The target is a phosphopantetheine attachment site from Ruminococcus, and the sequence shown may be one domain of a larger protein. Domains of this kind typically carry biosynthetic intermediates on a flexible cofactor arm.

Target sequence: MNTQLQQEIRQLWCDNLGCPTAEEADNYFVCGGTSISAIRLLSAIRDQLGVTLDYTELFEYQTLEALSRRIAAALTAKEEAV

The binder is an antibody Fv, starting from these chains: VH: QVQLVQSGAEVKKPGSSVKVSCKASGGVSDDLVISWVRQAPGQGLEWMGWIHVIDGITNYAQKFQGRVIITADESSNTAYMELNSLKSEDTAVYYCAKFEEDRDPETGRYFDVILVIWGQGTMVTVSS VL: DIVLTQTPLSLPVSLGDQASISCRSSQSLVDPNGNTNLHWYLQKPGQSPKLLIYKVSNRASGVPDRFSGSGSGTDFTLKISRVEAEDLGVYFCSQNLQPLDFTFGAGTKLELK

A model of the two together, with the target as the first chain:
Amino acid sequence: MNTQLQQEIRQLWCDNLGCPTAEEADNYFVCGGTSISAIRLLSAIRDQLGVTLDYTELFEYQTLEALSRRIAAALTAKEEAV
Amino acid sequence: QVQLVQSGAEVKKPGSSVKVSCKASGGVSDDLVISWVRQAPGQGLEWMGWIHVIDGITNYAQKFQGRVIITADESSNTAYMELNSLKSEDTAVYYCAKFEEDRDPETGRYFDVILVIWGQGTMVTVSS
Amino acid sequence: DIVLTQTPLSLPVSLGDQASISCRSSQSLVDPNGNTNLHWYLQKPGQSPKLLIYKVSNRASGVPDRFSGSGSGTDFTLKISRVEAEDLGVYFCSQNLQPLDFTFGAGTKLELK
């Protein structure tokens, strides 16, 4: 996963939660994420990164690191399906 | 106070589709989430899925994946639930319900409160 | 999947009785924030379900003090200290440990003897 993508994902996360910084091991729901804020995060990921995740995946990939890896994998799969 | 008003009762044949509407009014926020829940006669409640109205993000219960399509019209705060390939087992009252977050008065943080406001229900009868 | 088991399925009472309804979850309903995601609904005949209690013990707006919820982990109880005619109907417990992914108990019918 490239540095640009990592920075973009971190920014979406931080904007969503209203926090200035985030650690890779941070858990979204422990950090104050809710059902509704999670939906807004999915929307931002779709609109800005072109990745559509199922809502349930936020409960599988709850850390910044896990979510980032999942997004990177989705982008790779999308490029291969062209 | 938000109110949910659903479309009227429907009688359908097996194999057809039904589309039920749910209009929200009365101080609706841009974070409106509408869930769909059904209840077969004399039975319990079954969650089907939800939609976040402003952006169209959905989630479906596994049982209904592939048969249910939930959509919304943001401009009218109306959600729709379409159930395809109807069977007699789909005879039920279909409810929409609004998901609501609540605020902890001590911390000021928002956290989930579940289905608070329910529509009046829409009876869908599937018979040959 | 999380299974909610309600007991009893039918609870005959006289007005003024105490009533107690049990809900057991197949797994813990505690989320990462420490909230326990167990809720109670009442459905009166011919009506939509109405939220009574959320997150185990919190009464929804307008719910009388005679309703109380308790429990932890996997075992939960709804109590009605003095049953009134308006309390008759079917009580459902519900969970959404994964937020917005709901399941419901089979219901307990509170009815007159």

The site is mostly helical, taking in target residues F29, V30, C31, S35, I36, I39, R40, L42, S43, R46, Y55, T56 and F59, with G32, T34, D54 and Q62 in loops. It mixes hydrophobic side chains with small hydroxyl groups and positively charged arginines.

All structures and effects on binding here are computed, not measured. Numbering runs sequentially along each chain. Binder residues are labelled VH or VL, and unlabelled residues belong to the target. Each trial is compared with the baseline, the best design up to that point.

## Trial 1: VH H52V

Does VH H52V give the target a stronger partner than the baseline?

Prediction: No, an equivalent one. VH H52, in CDR-H2, packs against I39, whereas the smaller valine makes no lasting contact. The pose also shifts. VH D55 trades its hydrogen bond to S43 for a salt bridge with R40, and VH D112 loses its hydrogen bonds to S35. Meanwhile, VH E101 bonds to the S35 backbone and VH R109 settles against V30. These gains may offset the losses, so the tie does not show that the histidine is idle. The starting design remains the baseline.

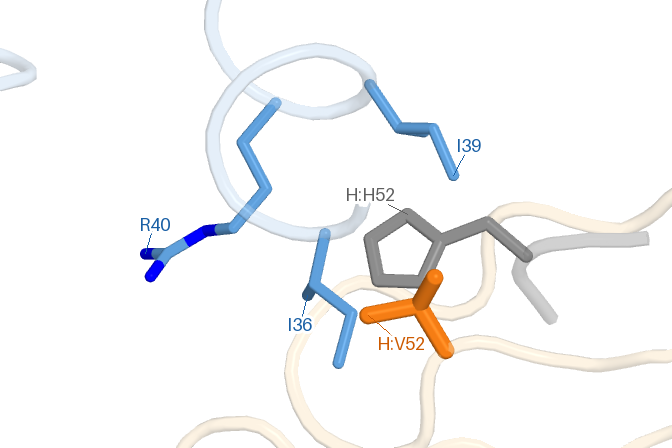
VH H52V with target I36, I39 and R40, showing the old side chain in gray, the new one in orange and the target's residues in blue. Only one of the repeated predictions is pictured each time, with dashes for its possible hydrogen bonds; only those that persist from model to model count as bonds in the text.

## Trial 2: VH W50V

Is binding to the target lower or higher after VH W50V?

Prediction: Lower. The broad indole ring of VH W50, in CDR-H2, lies against I39 and target Y55. Valine holds neither, and VH I57 also slips off S43. New packing between VL N33 and F29 does not make up the difference. Valine is hydrophobic too, so the likely problem is its lack of reach and surface area. The tryptophan stays.

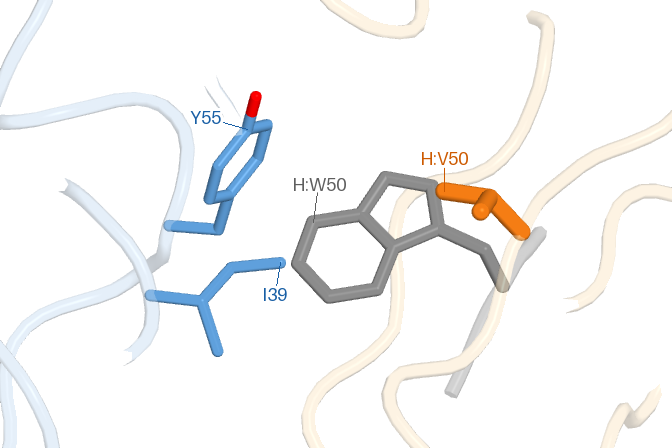
VH W50V with target I39 and Y55.

## Trial 3: VH D31G

Is VH D31G an upgrade?

Prediction: No, a downgrade in modelled binding. VH D31, in CDR-H1, forms a salt bridge with R40 and packs against both that arginine and I36. Glycine only grazes them. Losing the charge pair and the packing probably explains the decline, though glycine may also make the loop more flexible. The edit is dropped.

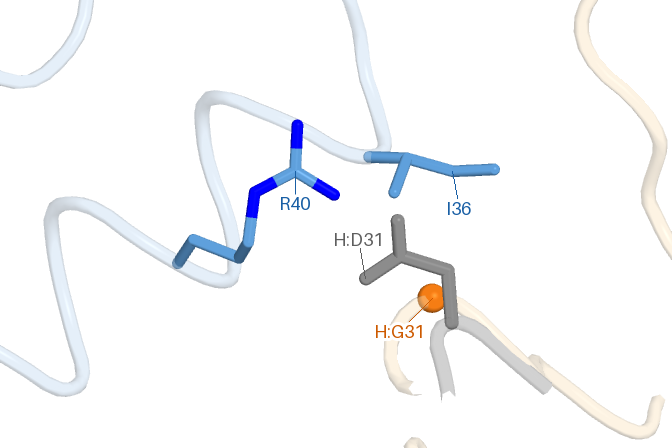
VH D31G with target I36 and R40.

## Trial 4: VH D31M and VH W50A

Is it true that the variant with VH D31M and VH W50A binds more poorly than the baseline?

Prediction: Yes, it does. The complex has no reliable pose, so the new residues cannot be assigned contacts. Methionine cannot reproduce the salt bridge from VH D31 to R40, and alanine has little of the bulk that VH W50 sets against I39 and target Y55. Either loss could hurt, but their shares cannot be separated. Neither edit is kept.

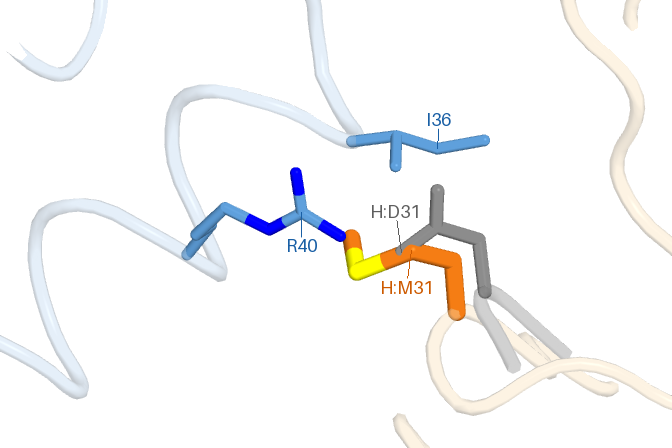
VH D31M, one of the trial's two edits, with target I36 and R40.

## Trial 5: VH F99I

If the VH F99I variant were made, would it lose grip on the target?

Prediction: No, its grip stays about the same. VH F99, in CDR-H3, rests against S35 and I36, while isoleucine merely brushes I36. The ring's packing therefore seems to add little, perhaps because other binder residues also cover this spot. With no gain, the baseline is unchanged.

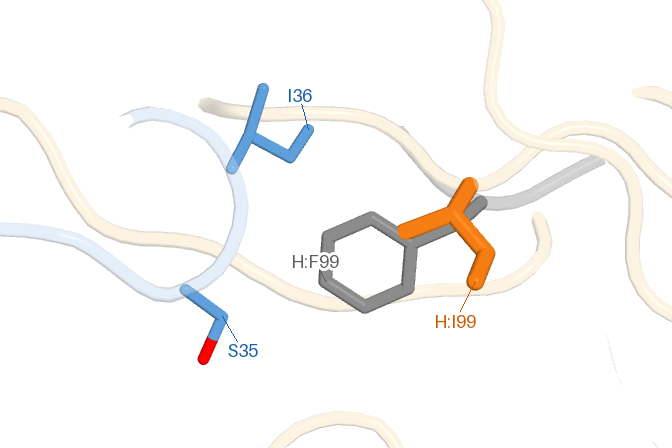
VH F99I with target S35 and I36.

## Trial 6: VH E101Y and VH Y110G

Do VH E101Y and VH Y110G together give the target a stronger partner?

Prediction: No, a comparable one. Both positions lie in CDR-H3. VH E101 hydrogen bonds to T34 and packs on I36, and tyrosine keeps only the packing. VH Y110 has just a glancing contact with T34, and glycine is similarly marginal beside G32 and T34. The bond to T34 appears dispensable in this pairing, although one edit could be masking the other's effect. Neither is carried forward.

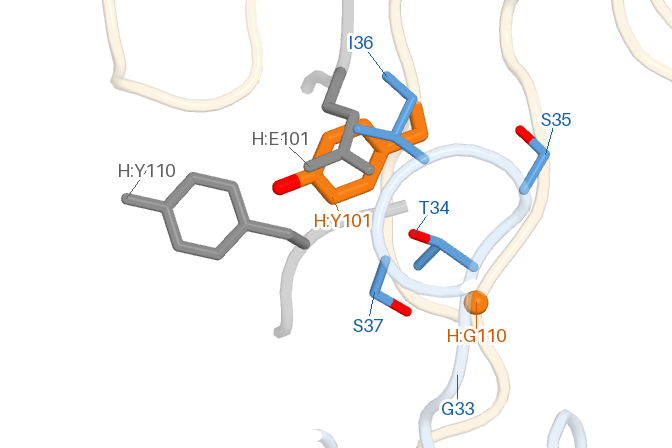
VH E101Y and VH Y110G with target residues G33 through S37.

## Trial 7: VH F99H

Is binding lower or higher after VH F99H?

Prediction: Neither; essentially the same. Histidine keeps the phenylalanine's packing on I36 but gives up S35. Elsewhere, VL N33 loses its hydrogen bond to the F29 backbone and VL P99 leaves S35. Since both an aliphatic side chain and a polar ring are tolerated, VH position 99 looks fairly permissive. The phenylalanine remains.

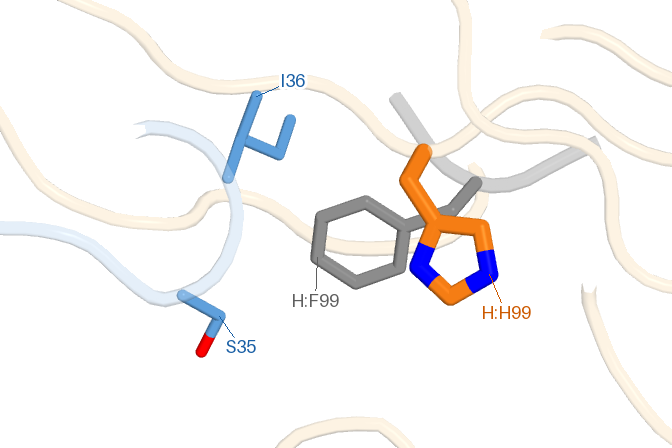
VH F99H with target S35 and I36.

## Trial 8: VH D55Y

Is VH D55Y an upgrade?

Prediction: Yes, an upgrade in modelled binding. VH D55, in CDR-H2, hydrogen bonds to S43 and packs against it, while its backbone bonds to R46. Tyrosine gives up the bond to S43, keeps the other interactions and adds packing on R40.

An acid might seem the natural choice near arginines, but this aspartate has no salt bridge in the baseline. Arginine also offers a long aliphatic stem and a flat charged group, both good surfaces for an aromatic ring. The added packing plausibly outweighs the lost hydrogen bond. VH D55Y enters the baseline.

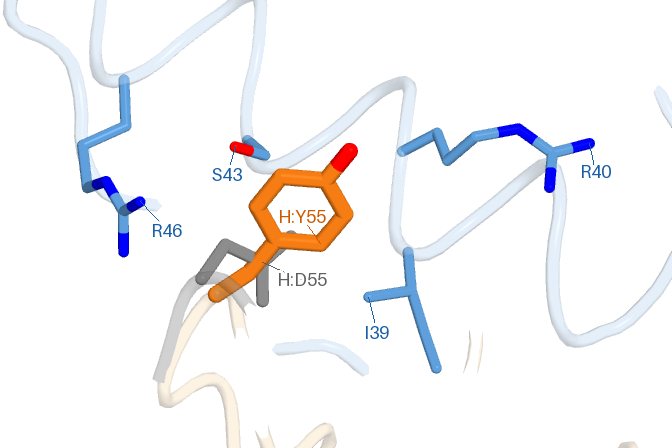
VH D55Y with target I39, R40, S43 and R46.

## Trial 9: VH D112Q

Is it true that the VH D112Q variant binds more poorly than the baseline?

Prediction: Yes, it binds less well. VH D112, in CDR-H3, hydrogen bonds to both the side chain and the backbone of S35. Glutamine forms no steady contact, and VH R109 loses its bond to the V30 backbone. A short carboxylate can accept hydrogen bonds from a hydroxyl and a backbone NH together, and the longer, neutral amide probably cannot match that arrangement. The aspartate is retained.

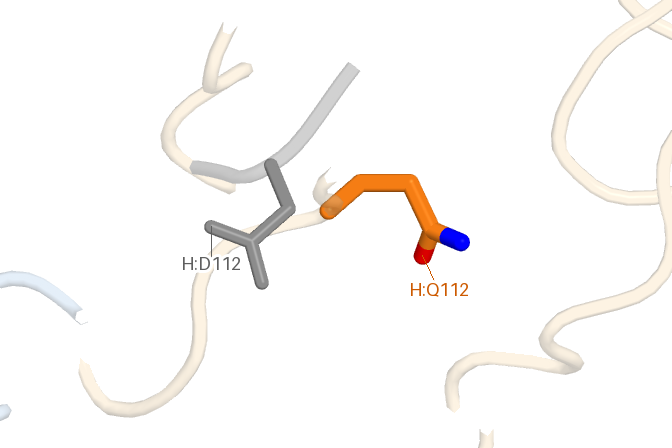
VH D112Q with the old binder laid onto the new pose and no target residue close enough to be drawn.

## Trial 10: VH W50V

If VH W50V were made in the baseline that now carries VH Y55, would it lose grip?

Prediction: Yes, its grip would loosen. As in trial 2, valine gives up the tryptophan's packing on I39 and target Y55. No other contact changes notably this time, which strengthens the inference that the missing ring is responsible. The edit is again set aside.

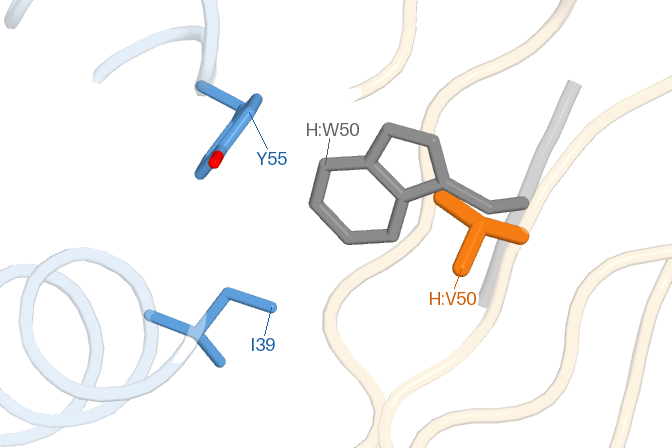
VH W50V with target I39 and Y55.

## Trial 11: VL D101H

Does VL D101H give the target a stronger partner than the baseline?

Prediction: Yes, a stronger partner. Neither aspartate nor histidine at this CDR-L3 position touches the target consistently, so the contacts do not explain the gain. Removing a negative charge might alter the local electrostatics, or the loop that presents VL P99 and VL L100, but that is conjecture. VL D101H joins VH D55Y in the baseline.

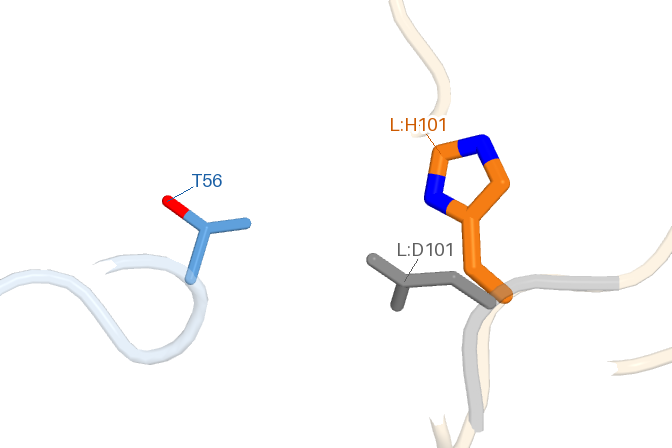
VL D101H with target T56.

## Trial 12: VH I57V

Is binding lower or higher after VH I57V?

Prediction: Much lower. In the current baseline, VH I57 in CDR-H2 packs against I39, L42 and S43 along one face of a target helix. Valine reaches only I39. It is just a methyl group smaller, so the large drop suggests a close fit that depends on the full length of isoleucine. The baseline stands.

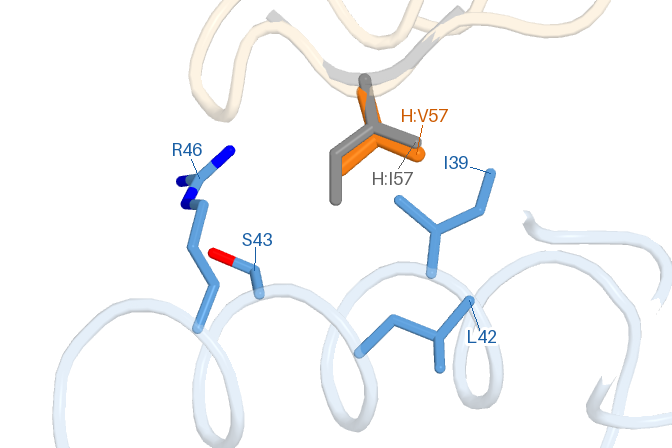
VH I57V with target I39, L42, S43 and R46.

## Trial 13: VH V33S

Is VH V33S an upgrade?

Prediction: No, a large downgrade in modelled binding. VH V33, in CDR-H1, packs on I39 in this baseline, and serine scarcely reaches it. A new hydrogen bond from VL N33 to the V30 backbone does not rescue the design. The likely cost comes from removing hydrophobic cover and leaving a hydroxyl beside a side chain that cannot bond with it. The valine stays.

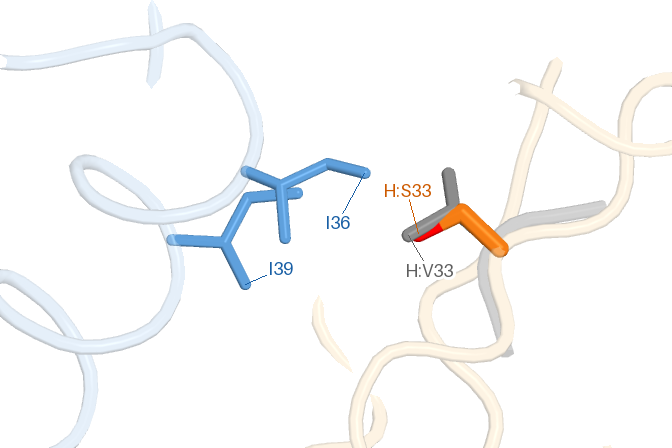
VH V33S with target I36 and I39.

## Trial 14: VH I57T

Is it true that the VH I57T variant binds more poorly than the baseline?

Prediction: Yes, far more poorly. Like valine, threonine keeps the contact with I39 and loses L42 and S43. Its hydroxyl gains no hydrogen bond in return. The polar and nonpolar replacements both fall well behind, which points to their shorter reach as the shared problem. The isoleucine is kept.

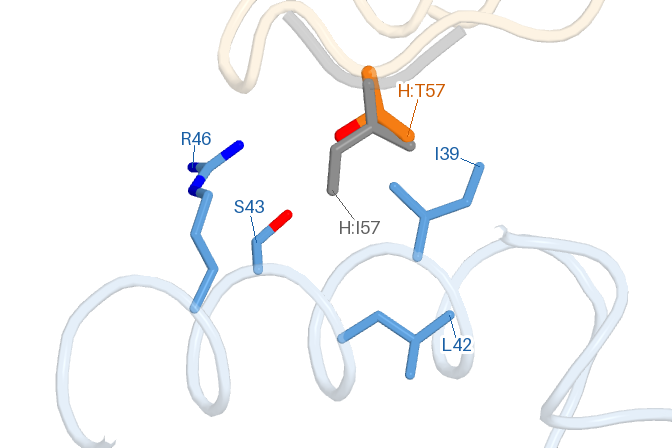
VH I57T with target I39, L42, S43 and R46.

## Trial 15: VH W50I

If the VH W50I variant were made, would it lose grip on the target?

Prediction: Yes, its grip would loosen greatly. Isoleucine holds neither I39 nor target Y55. VL N33 gains packing on F29 and V30, and the backbone of VL P99 bonds to target Y55, yet these additions fall short. Together with the valine results, this suggests that a branched aliphatic side chain cannot stand in for the wide, flat indole. The edit is discarded.

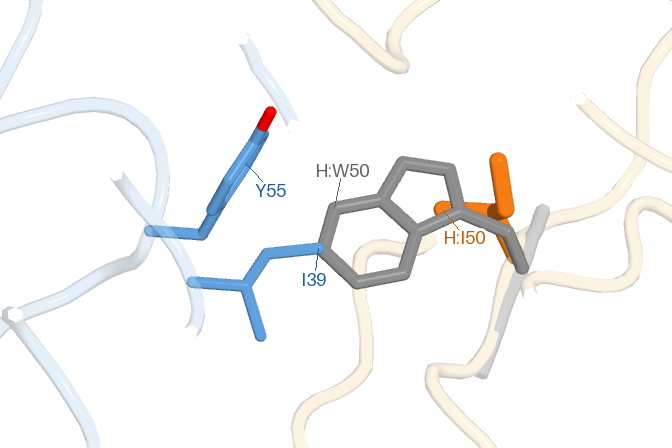
VH W50I with target I39 and Y55.

## Trial 16: VH G56D and VH I114G

Do VH G56D and VH I114G together give the target a stronger partner?

Prediction: Yes, a stronger one. VH G56, in CDR-H2, has no lasting target contact, and the new aspartate only skims R46. In CDR-H3, VH position 114 makes no stable contact as either isoleucine or glycine. A negative charge near R46 could help, as could a change in loop shape, but no salt bridge appears and the contacts leave the gain unexplained. Neither edit can be credited alone, and both enter the baseline.

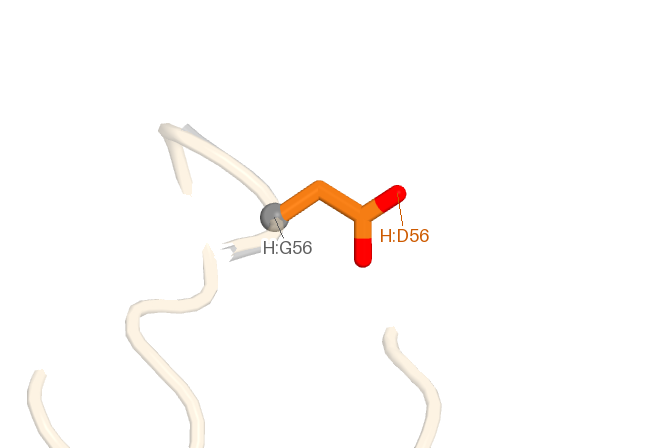
VH G56D, one of the trial's two edits, with no target residue close enough to be drawn.

## Trial 17: VH D112N

Is binding lower or higher after VH D112N?

Prediction: Lower. Asparagine keeps the hydrogen bond to the S35 side chain but loses the backbone bond and the packing there. VH E101 gains a bond to the I36 backbone and VH Y110 packs on T34, without restoring the balance. Asparagine is nearly the size of aspartate, so length alone is unlikely to explain both this result and the glutamine one. The carboxylate itself seems to matter, and it stays.

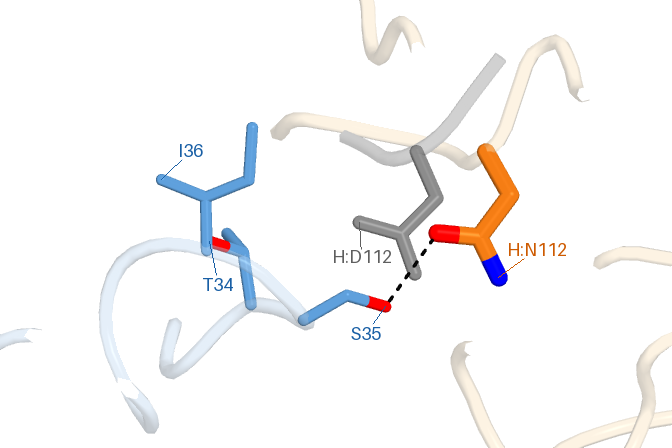
VH D112N with target T34, S35 and I36.

## What the target wants

The best design overall is the baseline from trial 16, carrying VH D55Y, VH G56D, VH I114G and VL D101H. It is predicted to bind far better than the start, with a confidently modelled interface.

Final sequences: VH: QVQLVQSGAEVKKPGSSVKVSCKASGGVSDDLVISWVRQAPGQGLEWMGWIHVIYDITNYAQKFQGRVIITADESSNTAYMELNSLKSEDTAVYYCAKFEEDRDPETGRYFDVGLVIWGQGTMVTVSS VL: DIVLTQTPLSLPVSLGDQASISCRSSQSLVDPNGNTNLHWYLQKPGQSPKLLIYKVSNRASGVPDRFSGSGSGTDFTLKISRVEAEDLGVYFCSQNLQPLHFTFGAGTKLELK

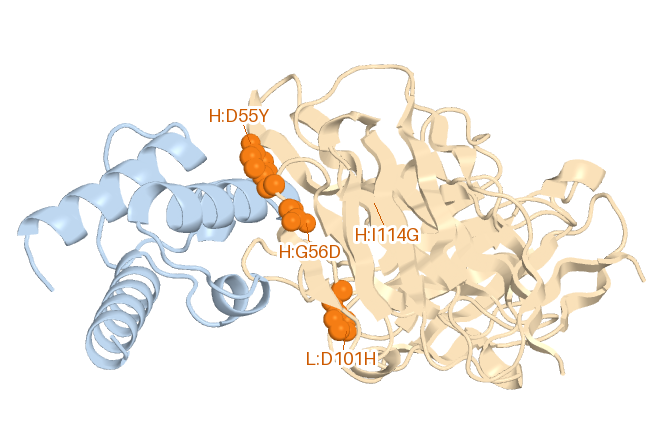
The whole final complex, with the target in pale blue, the binder in pale orange and the side chains that differ from the start as orange spheres.

The predictions favor close hydrophobic packing around target I39. That means a broad aromatic at VH W50 to span I39 and target Y55, the full reach of VH I57 toward L42 and S43, and a nonpolar side chain at VH V33. VL P99 and VL L100 add packing around S35 and target Y55, though neither is tested.

Around this patch, the predictions favor an aspartate at VH 112 for the side chain and backbone of S35, another at VH 31 to pair with R40, and a tyrosine at VH 55 against R40 and S43. They also favor VL H101 and the combination of VH D56 with VH G114, for reasons the contacts leave open. VH 99 appears tolerant, while the ties at VH 52 and at VH 101 and 110 are less conclusive.

The edits to avoid, by these predictions, are those that shrink VH W50, VH I57 or VH V33, strip the side chain from VH D31, or turn the carboxylate of VH D112 into an amide.